Designing a minibinder against endoribonuclease YbeY

The binder covered a surface of YbeY, from Halonatronomonas betaini, where several strands meet a helix and neighbouring loops. Hydrophobic and aromatic side chains lay there among polar and charged ones, many of them acidic. The binder, 70 residues long, faced this surface with two helices.

Target sequence: MLNNLIDDERLDSNLLADLKELADNLLLDKSINDAEISITFVGNSKIKELNKTYRDKDEVTDVLSFPIDEELLGEVIISLPRALEQAKDYGHSLRREVGFLMVHGLLHILGYNHKSDADKAEMRKAEEELLEDHGFTR

Starting binder sequence: PIEELEERIEQIKAAIPFWAERVQEAAKGLVGGNIEDLEQIITLLRRIAKALKQLRKVEKELEEAEEEEQ

Folding the sequences together gives this model.
């Protein structure tokens, strides 16, 4: 389930539907078929508040993940303004950036519950392949 | 270990007030008869209930782990 708490037209219904499909495909690739995940877009003020309250870091971040259990995997919270800045800085689309942040947050949720830390390069490769295979190209 | 269980507790605790705040916001739409806001509230409450059940489970695991160290 994807939620837009920041009222920004750049997260239109088509992009939200594509992100849902990307999330569903990630779960299928990991052989997860009976689980729920919640993904919510917020502003910098909200994500800074959450980061301070629950991670004791008084700073803006791009994504936060809160894992729960095997049936309700958790909540992924993404700052849209931070994603816009990063897309500009990296020279790629907002679509690509929010897709990346969502996949990154989901992989962290899945890794915190069951796996040793993956090699950063290997994780980055898996993220890029999934994004490219599903139309979230650079 | 005890540190790992404490971290899980804090992670579960983080989601609950976020979902509760969203319930409050969705409740504002009920006056206008917006069924989508009601459906969102039901979903959020179900998530809160599930997180509370998981929280109690992990809290019991922590208590048992602390007793074993004594």
């Amino acid at each position: 389930m994807l939620n837009n708490l920041i009222d920004d037209e750049r997260l239109d219904s088509n992009l939200l539907a594509d992100l849902k499909e990307l999330a569903d495909n990630l779960l299928l690739d990991k052989s997860i078929n009976d689980a729920e995940i919640s993904i919510t877009f917020v502003g910098n003020s909200k994500i800074k508040e959450l980061n301070k309250t629950y991670r004791d870091k008084d700073e803006v971040t791009d994504v936060l993940s809160f894992p729960i259990d095997e049936e309700l995997l958790g909540e992924v919270i993404i700052s849209l303004p931070r994603a816009l800045e990063q897309a500009k800085d990296y020279g790629h689309s907002l679509r690509r950036e929010v897709g990346f942040l969502m996949v990154h947050g989901l992989l962290h949720i899945l890794g915190y519950n069951h796996k040793s830390d993956a090699d950063k390069a290997e994780m980055r490769k898996a993220e890029e392949e999934l994004l490219e295979d599903h139309g979230f190209t650079r | 270990p005890i540190e790992e269980l404490e971290e899980r507790i804090e992670q579960i605790k983080a989601a609950i007030p976020f979902w509760a705040e969203r319930v409050q916001e969705a409740a504002k739409g009920l006056v206008g008869g917006n069924i989508e806001d009601l459906e969102q509230i039901i979903t959020l409450l179900r998530r809160i209930a599930k997180a509370l059940k998981q929280l109690r489970k992990v809290e019991k695991e922590l208590e048992e782990a602390e007793e074993e160290e004594q």

At the start, binder helix 1 set Phe18 against the target's strands and helix, and Trp19 against target Ile68, Leu72 and Glu75. Helix 2 lay along the target loop bearing Ile68 and Leu72 and formed salt bridges to nearby glutamates. All structures and binding effects described here were predicted by computation, not measured in a laboratory. Each mutant was made from, and compared with, the best design so far, called the reference.

1. With R8H/R47N adopted, the target was predicted to be held more tightly. Binder Arg8, in helix 1, had made no lasting contact, whereas His8 hydrogen-bonded to the backbone of target Pro67 and Ile68 and rested against Tyr112. In helix 2, Asn47 kept the arginine's contact with target Leu72 but gave up its salt bridge to Glu36 and hydrogen bond to Ser38. Elsewhere, binder Gln11 reached target Phe66, and binder Arg22 and Gln40 gained hydrogen bonds to target Ser38 and Asn3, respectively. These gains may have outweighed the lost ion pair, though neither change was tested alone. This mutant became the reference.

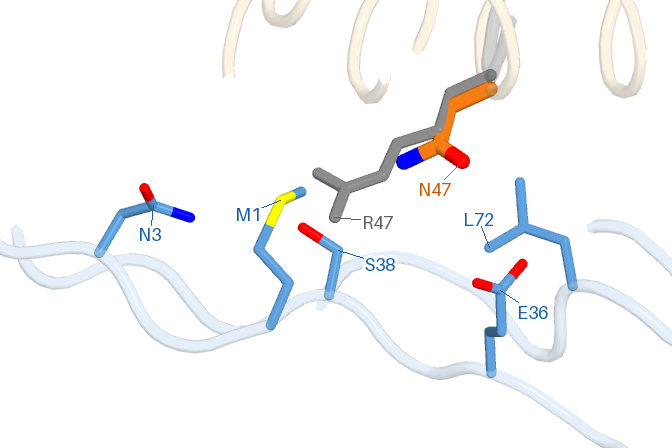
R47N is shown with the old side chain in gray, the new one in orange, and target residues including Glu36, Ser38 and Leu72 in blue. Only one of the repeated predictions is pictured each time, with dashes for its possible hydrogen bonds; the text follows the consensus of the predictions, so the two can differ.

2. For I12R/E21M/R22G, binding was expected to fall far below that of the reference. All three positions lay in helix 1. Ile12 had touched target Ile68, Glu21 had paired with target Lys46, and Arg22 had bonded to target Asn3, Ser38, Thr40 and Glu75. The mutant could not be placed reliably on the target. A charge at a hydrophobic contact, lost polar bonds and a helix-weakening glycine were all plausible causes, and the reference stayed as it was.

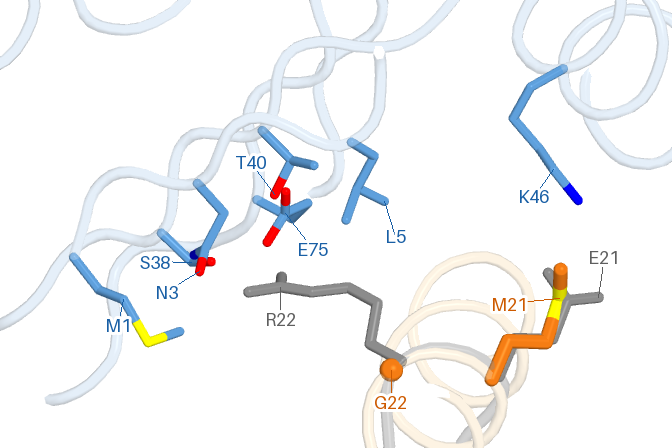
R22G and E21M are laid onto the earlier design's pose, near target Asn3, Ser38, Thr40, Lys46 and Glu75.

3. When Q11H/W19F/A51L was introduced, what we saw in the prediction was much looser binding, with no dependable arrangement of the complex. Binder Gln11 had contacted target Phe66, Pro67 and Tyr112, and binder Ala51 had sat against target Ile68. Binder Trp19 had combined hydrophobic packing with a hydrogen bond to target Glu75. Phenylalanine lacks the ring NH for that bond, and leucine may have crowded position 51, but the effects could not be separated. None of the changes was kept.

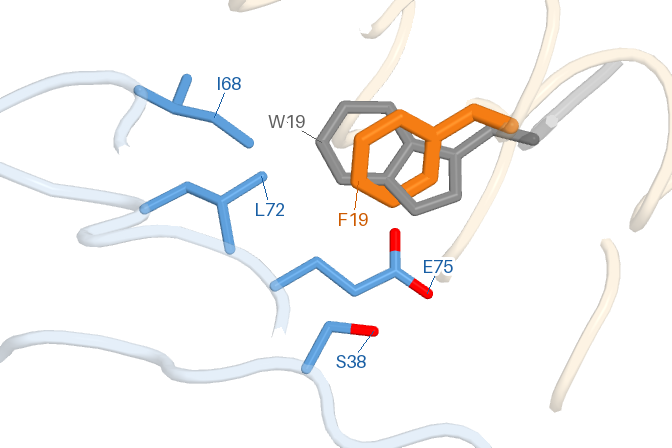
W19F is shown with target Ser38, Ile68, Leu72 and Glu75.

4. Following I12L/W19N/K50Y, the modelled complex showed severely impaired binding, and the binder's position became uncertain. Asparagine at binder position 19 offered little to replace the broad indole ring that had covered target Ile68 and Leu72. Tyrosine at 50 removed the charge that had paired with target Glu36, while leucine at 12 altered the branching beside Ile68. Any of these could have contributed, and the mutant was dropped.

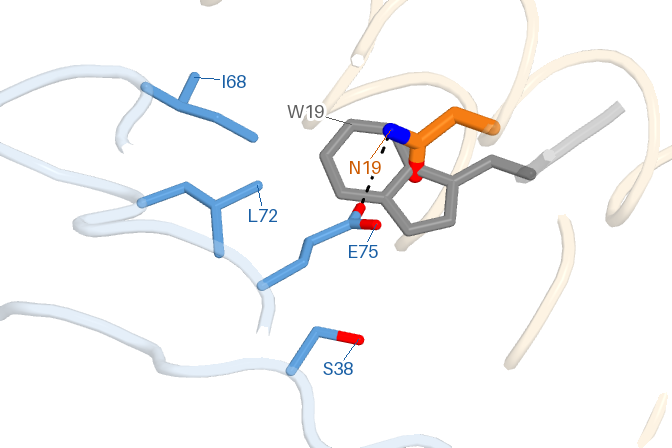
W19N appears beside target Ser38, Ile68, Leu72 and Glu75.

5. According to the structural model, E10R left binding essentially unaffected. Glu10, in binder helix 1, had no regular partner, and arginine only grazed target Tyr54. The contacts of binder Trp19, Asn47 and Lys50 also shifted from target Leu72 to Leu73. Charge seemed to matter little at this peripheral position, and the reference retained Glu10.

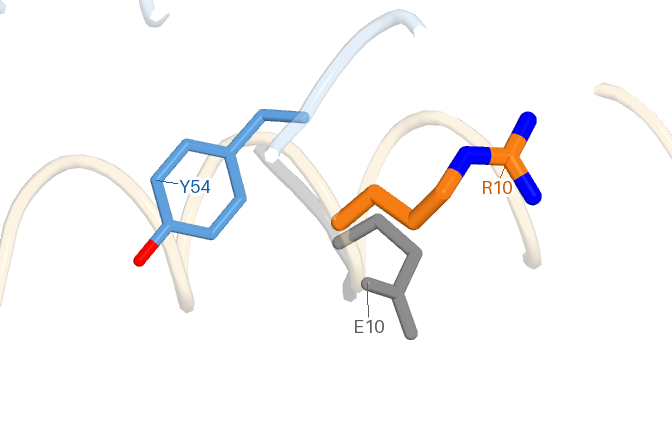
E10R is shown with target Tyr54.

6. With I12L/K13R/L44Y in place, the target was predicted to be held far more weakly. Binder Ile12 had rested on target Ile68, while binder Lys13 and Leu44 had only brushed target Tyr54 and Met1, respectively. No trustworthy complex emerged to reveal new contacts. I12L had also appeared in mutant 4, which cast suspicion on it, but both times it came with other changes. The reference stood.

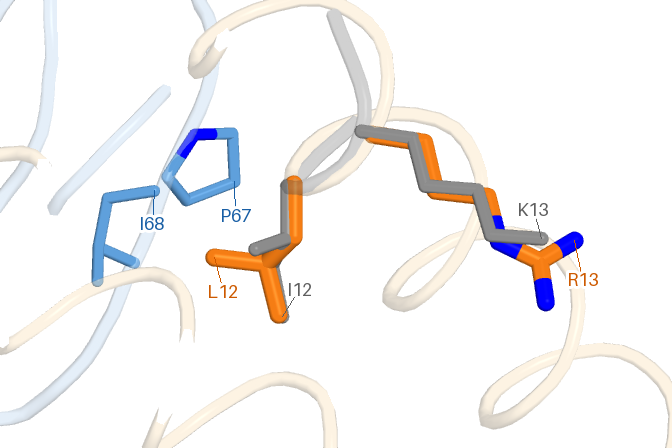
I12L and K13R are overlaid on the earlier design's pose, with target Pro67 and Ile68.

7. Once F18Y was made, binding was expected to decrease sharply relative to the reference. Binder Phe18 had nestled among target Leu5, Thr40, Leu50, Glu75 and Ile77. Tyrosine added only a hydroxyl, yet the binder no longer had a well-defined placement. The likely inference was that this largely hydrophobic pocket offered too little room, or no suitable hydrogen-bond geometry, for a polar group at the ring's tip. Phe18 was retained.

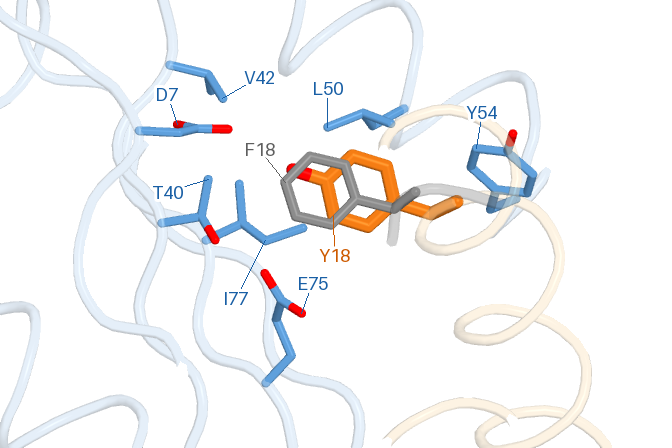
F18Y is shown among target residues including Thr40, Val42, Leu50, Glu75 and Ile77.

8. Introducing A14I gave tighter predicted binding. Ala14, in binder helix 1, had touched target Tyr54 and Phe66, and isoleucine kept both contacts while extending to Thr53. Binder Glu7 and Gln11 also gained hydrogen bonds to Tyr54, with Gln11 lying against it as well. The larger hydrophobic side chain probably filled space that a methyl group had left open beside the aromatic rings. This mutant became the reference.

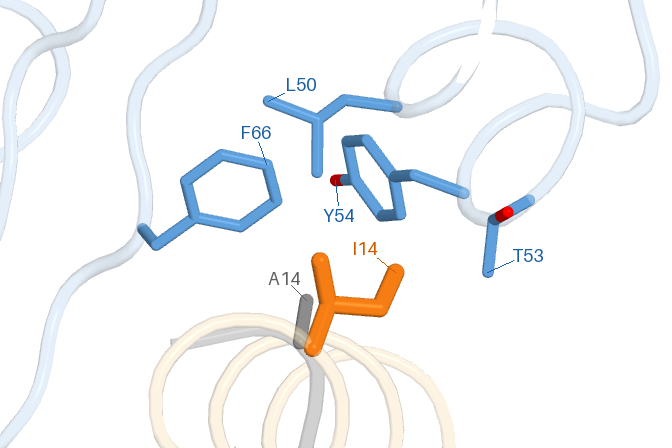
A14I is shown with target Leu50, Thr53, Tyr54 and Phe66.

9. Following L38K, the computed complex showed roughly unchanged binding. Neither leucine nor lysine at this position in binder helix 2 made a persistent contact with the target, which probably explained why such different side chains were tolerated. The change was not carried forward.

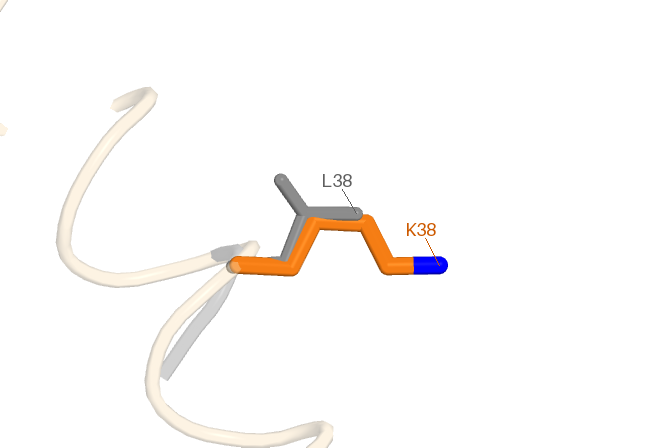
L38K is shown with no target residue near enough to be drawn.

10. In the structural model, A15E greatly decreased binding. Ala15, in binder helix 1, had made only glancing contact with target Phe66 and Ile68, and the glutamate mutant found no convincing fit. A longer, charged side chain may have been crowded by these hydrophobic residues and repelled by nearby target Glu75. Light contact evidently did not guarantee spare room, and alanine stayed.

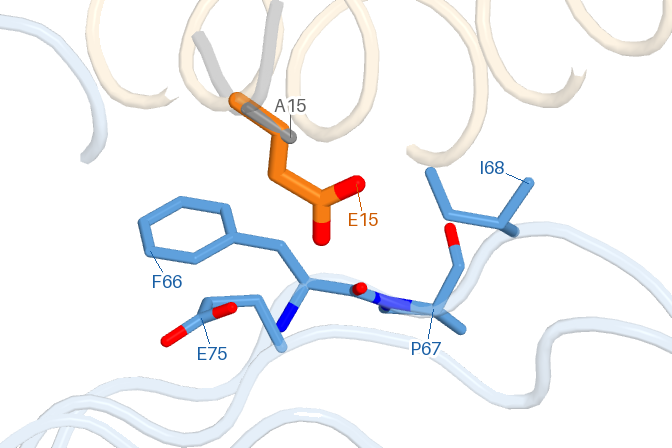
A15E is laid onto the earlier design's pose, beside target Phe66, Pro67, Ile68 and Glu75.

11. With F18E, the binder was predicted to hold the target much more weakly, and its orientation was left unresolved. The ring of binder Phe18 had contacted target Val42, Leu50 and Ile77, among others. Glutamate would have removed that packing and buried a negative charge close to target Glu75. Together with mutant 7, this suggested a pocket suited to a wholly nonpolar ring. The reference was kept.

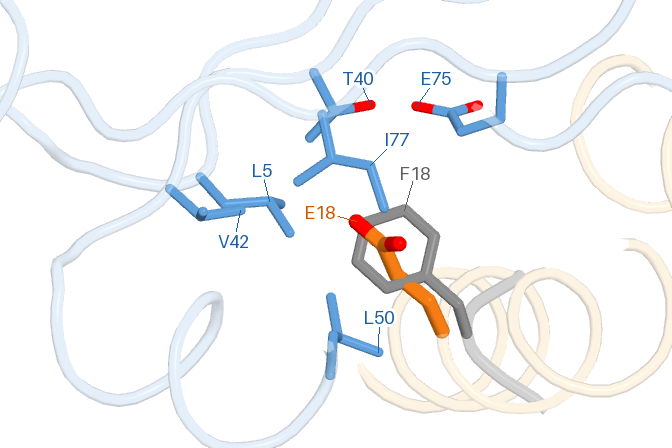
F18E is overlaid on the earlier design's pose, among target Leu5, Thr40, Val42, Leu50, Glu75 and Ile77.

12. For N47L, binding was expected to stay about level with the reference. Leucine in binder helix 2 leaned on target Leu72, as asparagine had. Elsewhere, binder Arg46 gained a salt bridge to target Glu36, while binder Glu21 came near the like-charged target Glu49. Extra hydrophobicity at position 47 brought no evident net benefit, and Asn47 remained.

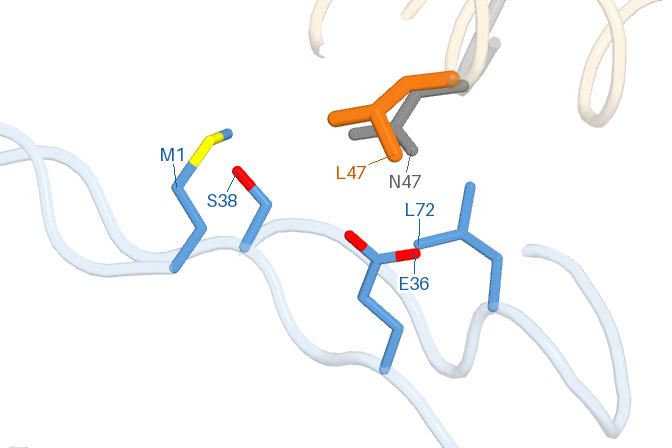
N47L is shown with target Met1, Glu36, Ser38 and Leu72.

13. When N47F/A51M was introduced, the prediction was far looser binding. Binder Asn47 and Ala51, one turn apart on helix 2, had met target Leu72 and Ile68, respectively. Enlarging both left no reliable bound structure, perhaps because the helix could no longer approach that loop. Leucine had been tolerated at 47, and mutant 3 had also enlarged 51, so crowding at 51 was a reasonable but unproven explanation. Both changes were discarded.

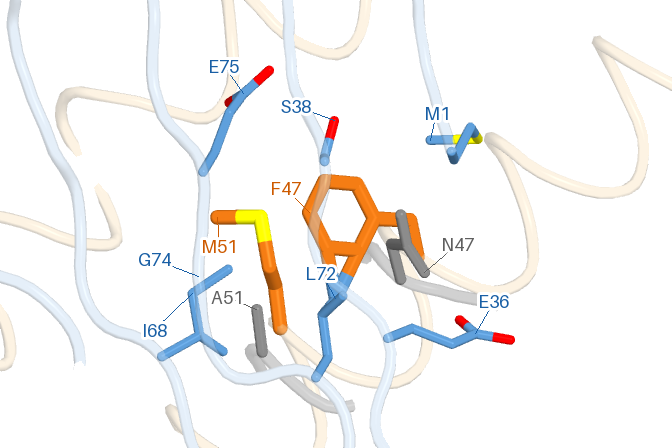
N47F and A51M appear with target residues including Glu36, Ser38, Ile68 and Leu72.

14. Following I14M/F18R/Q40E, modelled binding was heavily impaired, and new contacts could not be assigned with confidence. Binder Ile14 had fitted against target Thr53, Tyr54 and Phe66, and binder Gln40 had hydrogen-bonded to target Asn3. Arginine in place of binder Phe18 would have brought a charge into the pocket lined by target Val42, Leu50 and Ile77. The earlier single changes at 18 made this the leading suspect, without clearing the other two. The reference was unchanged.

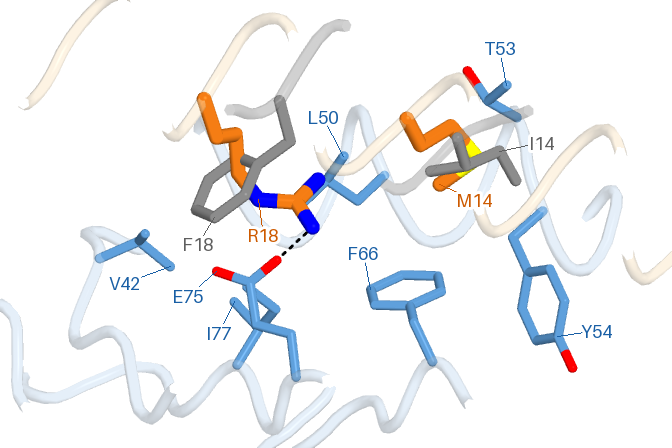
F18R and I14M are shown with target residues including Val42, Leu50, Tyr54, Phe66 and Ile77.

15. According to the structural model, R22Q increased binding. Arg22, in binder helix 1, had touched target Asn3 and Leu5, hydrogen-bonded to Thr40 and formed a salt bridge with Glu75. Glutamine instead lay against target Ile6, and binder Glu21 drew near the like-charged target Glu49. These contacts did not explain the gain, since apparently favorable bonds were lost. This mutant became the reference.

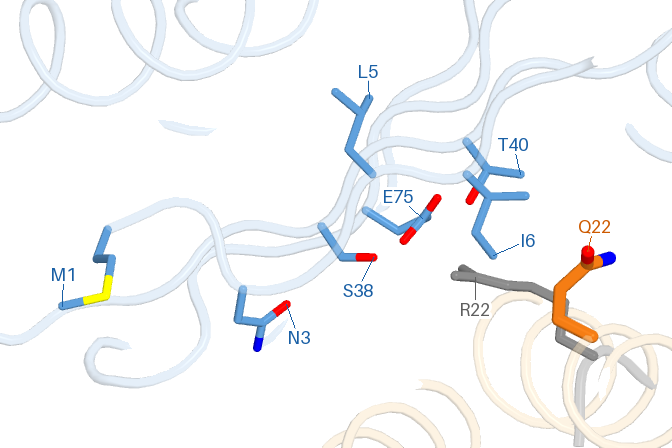
R22Q is shown with target residues including Asn3, Leu5, Ile6, Thr40 and Glu75.

16. With E10F/L44F/Q54A adopted, the target was predicted to be held more tightly. Binder Phe10 lay against target Tyr54, where glutamate had made no stable contact. In helix 2, Phe44 turned leucine's faint touch on target Asn4 and Ile6 into fuller packing. Binder Ala54 kept contact with target Asp69 but lost glutamine's packing and backbone hydrogen bond with Ile68. The added rings may have buried more surface at the edges of the site, although no change could be credited individually. All three were carried forward.

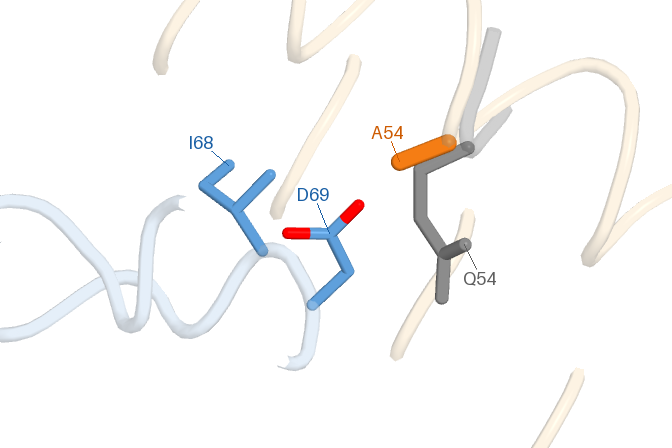
Q54A is shown with target Ile68 and Asp69.

Mutant 16 was the best design overall, carrying R8H/E10F/A14I/R22Q/L44F/R47N/Q54A. It was predicted to bind far better than the starting design, and its interface was modelled with confidence.

Final binder sequence: PIEELEEHIFQIKIAIPFWAEQVQEAAKGLVGGNIEDLEQIITFLRNIAKALKALRKVEKELEEAEEEEQ

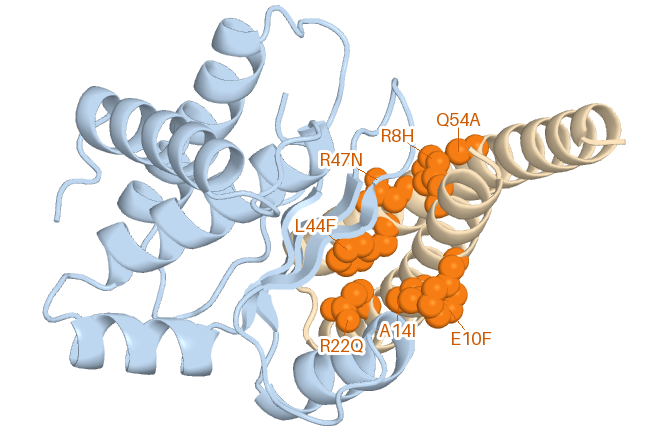
The whole final complex is shown with the target in pale blue, the binder in pale orange, and side chains that differ from the start as orange spheres.

The predictions favored a hydrophobic core on binder helix 1. Phe18 filled the pocket around target Val42, Leu50 and Ile77, and Ile14 served better than alanine beside target Tyr54 and Phe66. Binder Trp19 covered target Ile68 and Leu72 while bonding to Glu75, and binder Ile12 and the small Ala51 also met Ile68. Support for keeping Trp19, Ile12 and Ala51 was less direct, as they were replaced only in combinations.

Around that core, the predictions preferred glutamine to arginine at binder position 22. They also favored, as parts of grouped changes, a backbone-bonding histidine at 8, aromatic rings at 10 and 44, alanine at 54, and asparagine at 47, where leucine did about as well. Binder Glu21, Lys50 and Lys57 supplied complementary charges for target Lys46, Glu36 and Glu70, respectively. The changes most clearly disfavored were a hydroxyl or a charge at binder position 18 and glutamate in place of Ala15, followed, more tentatively, by loss of the indole at 19 and added bulk at 51.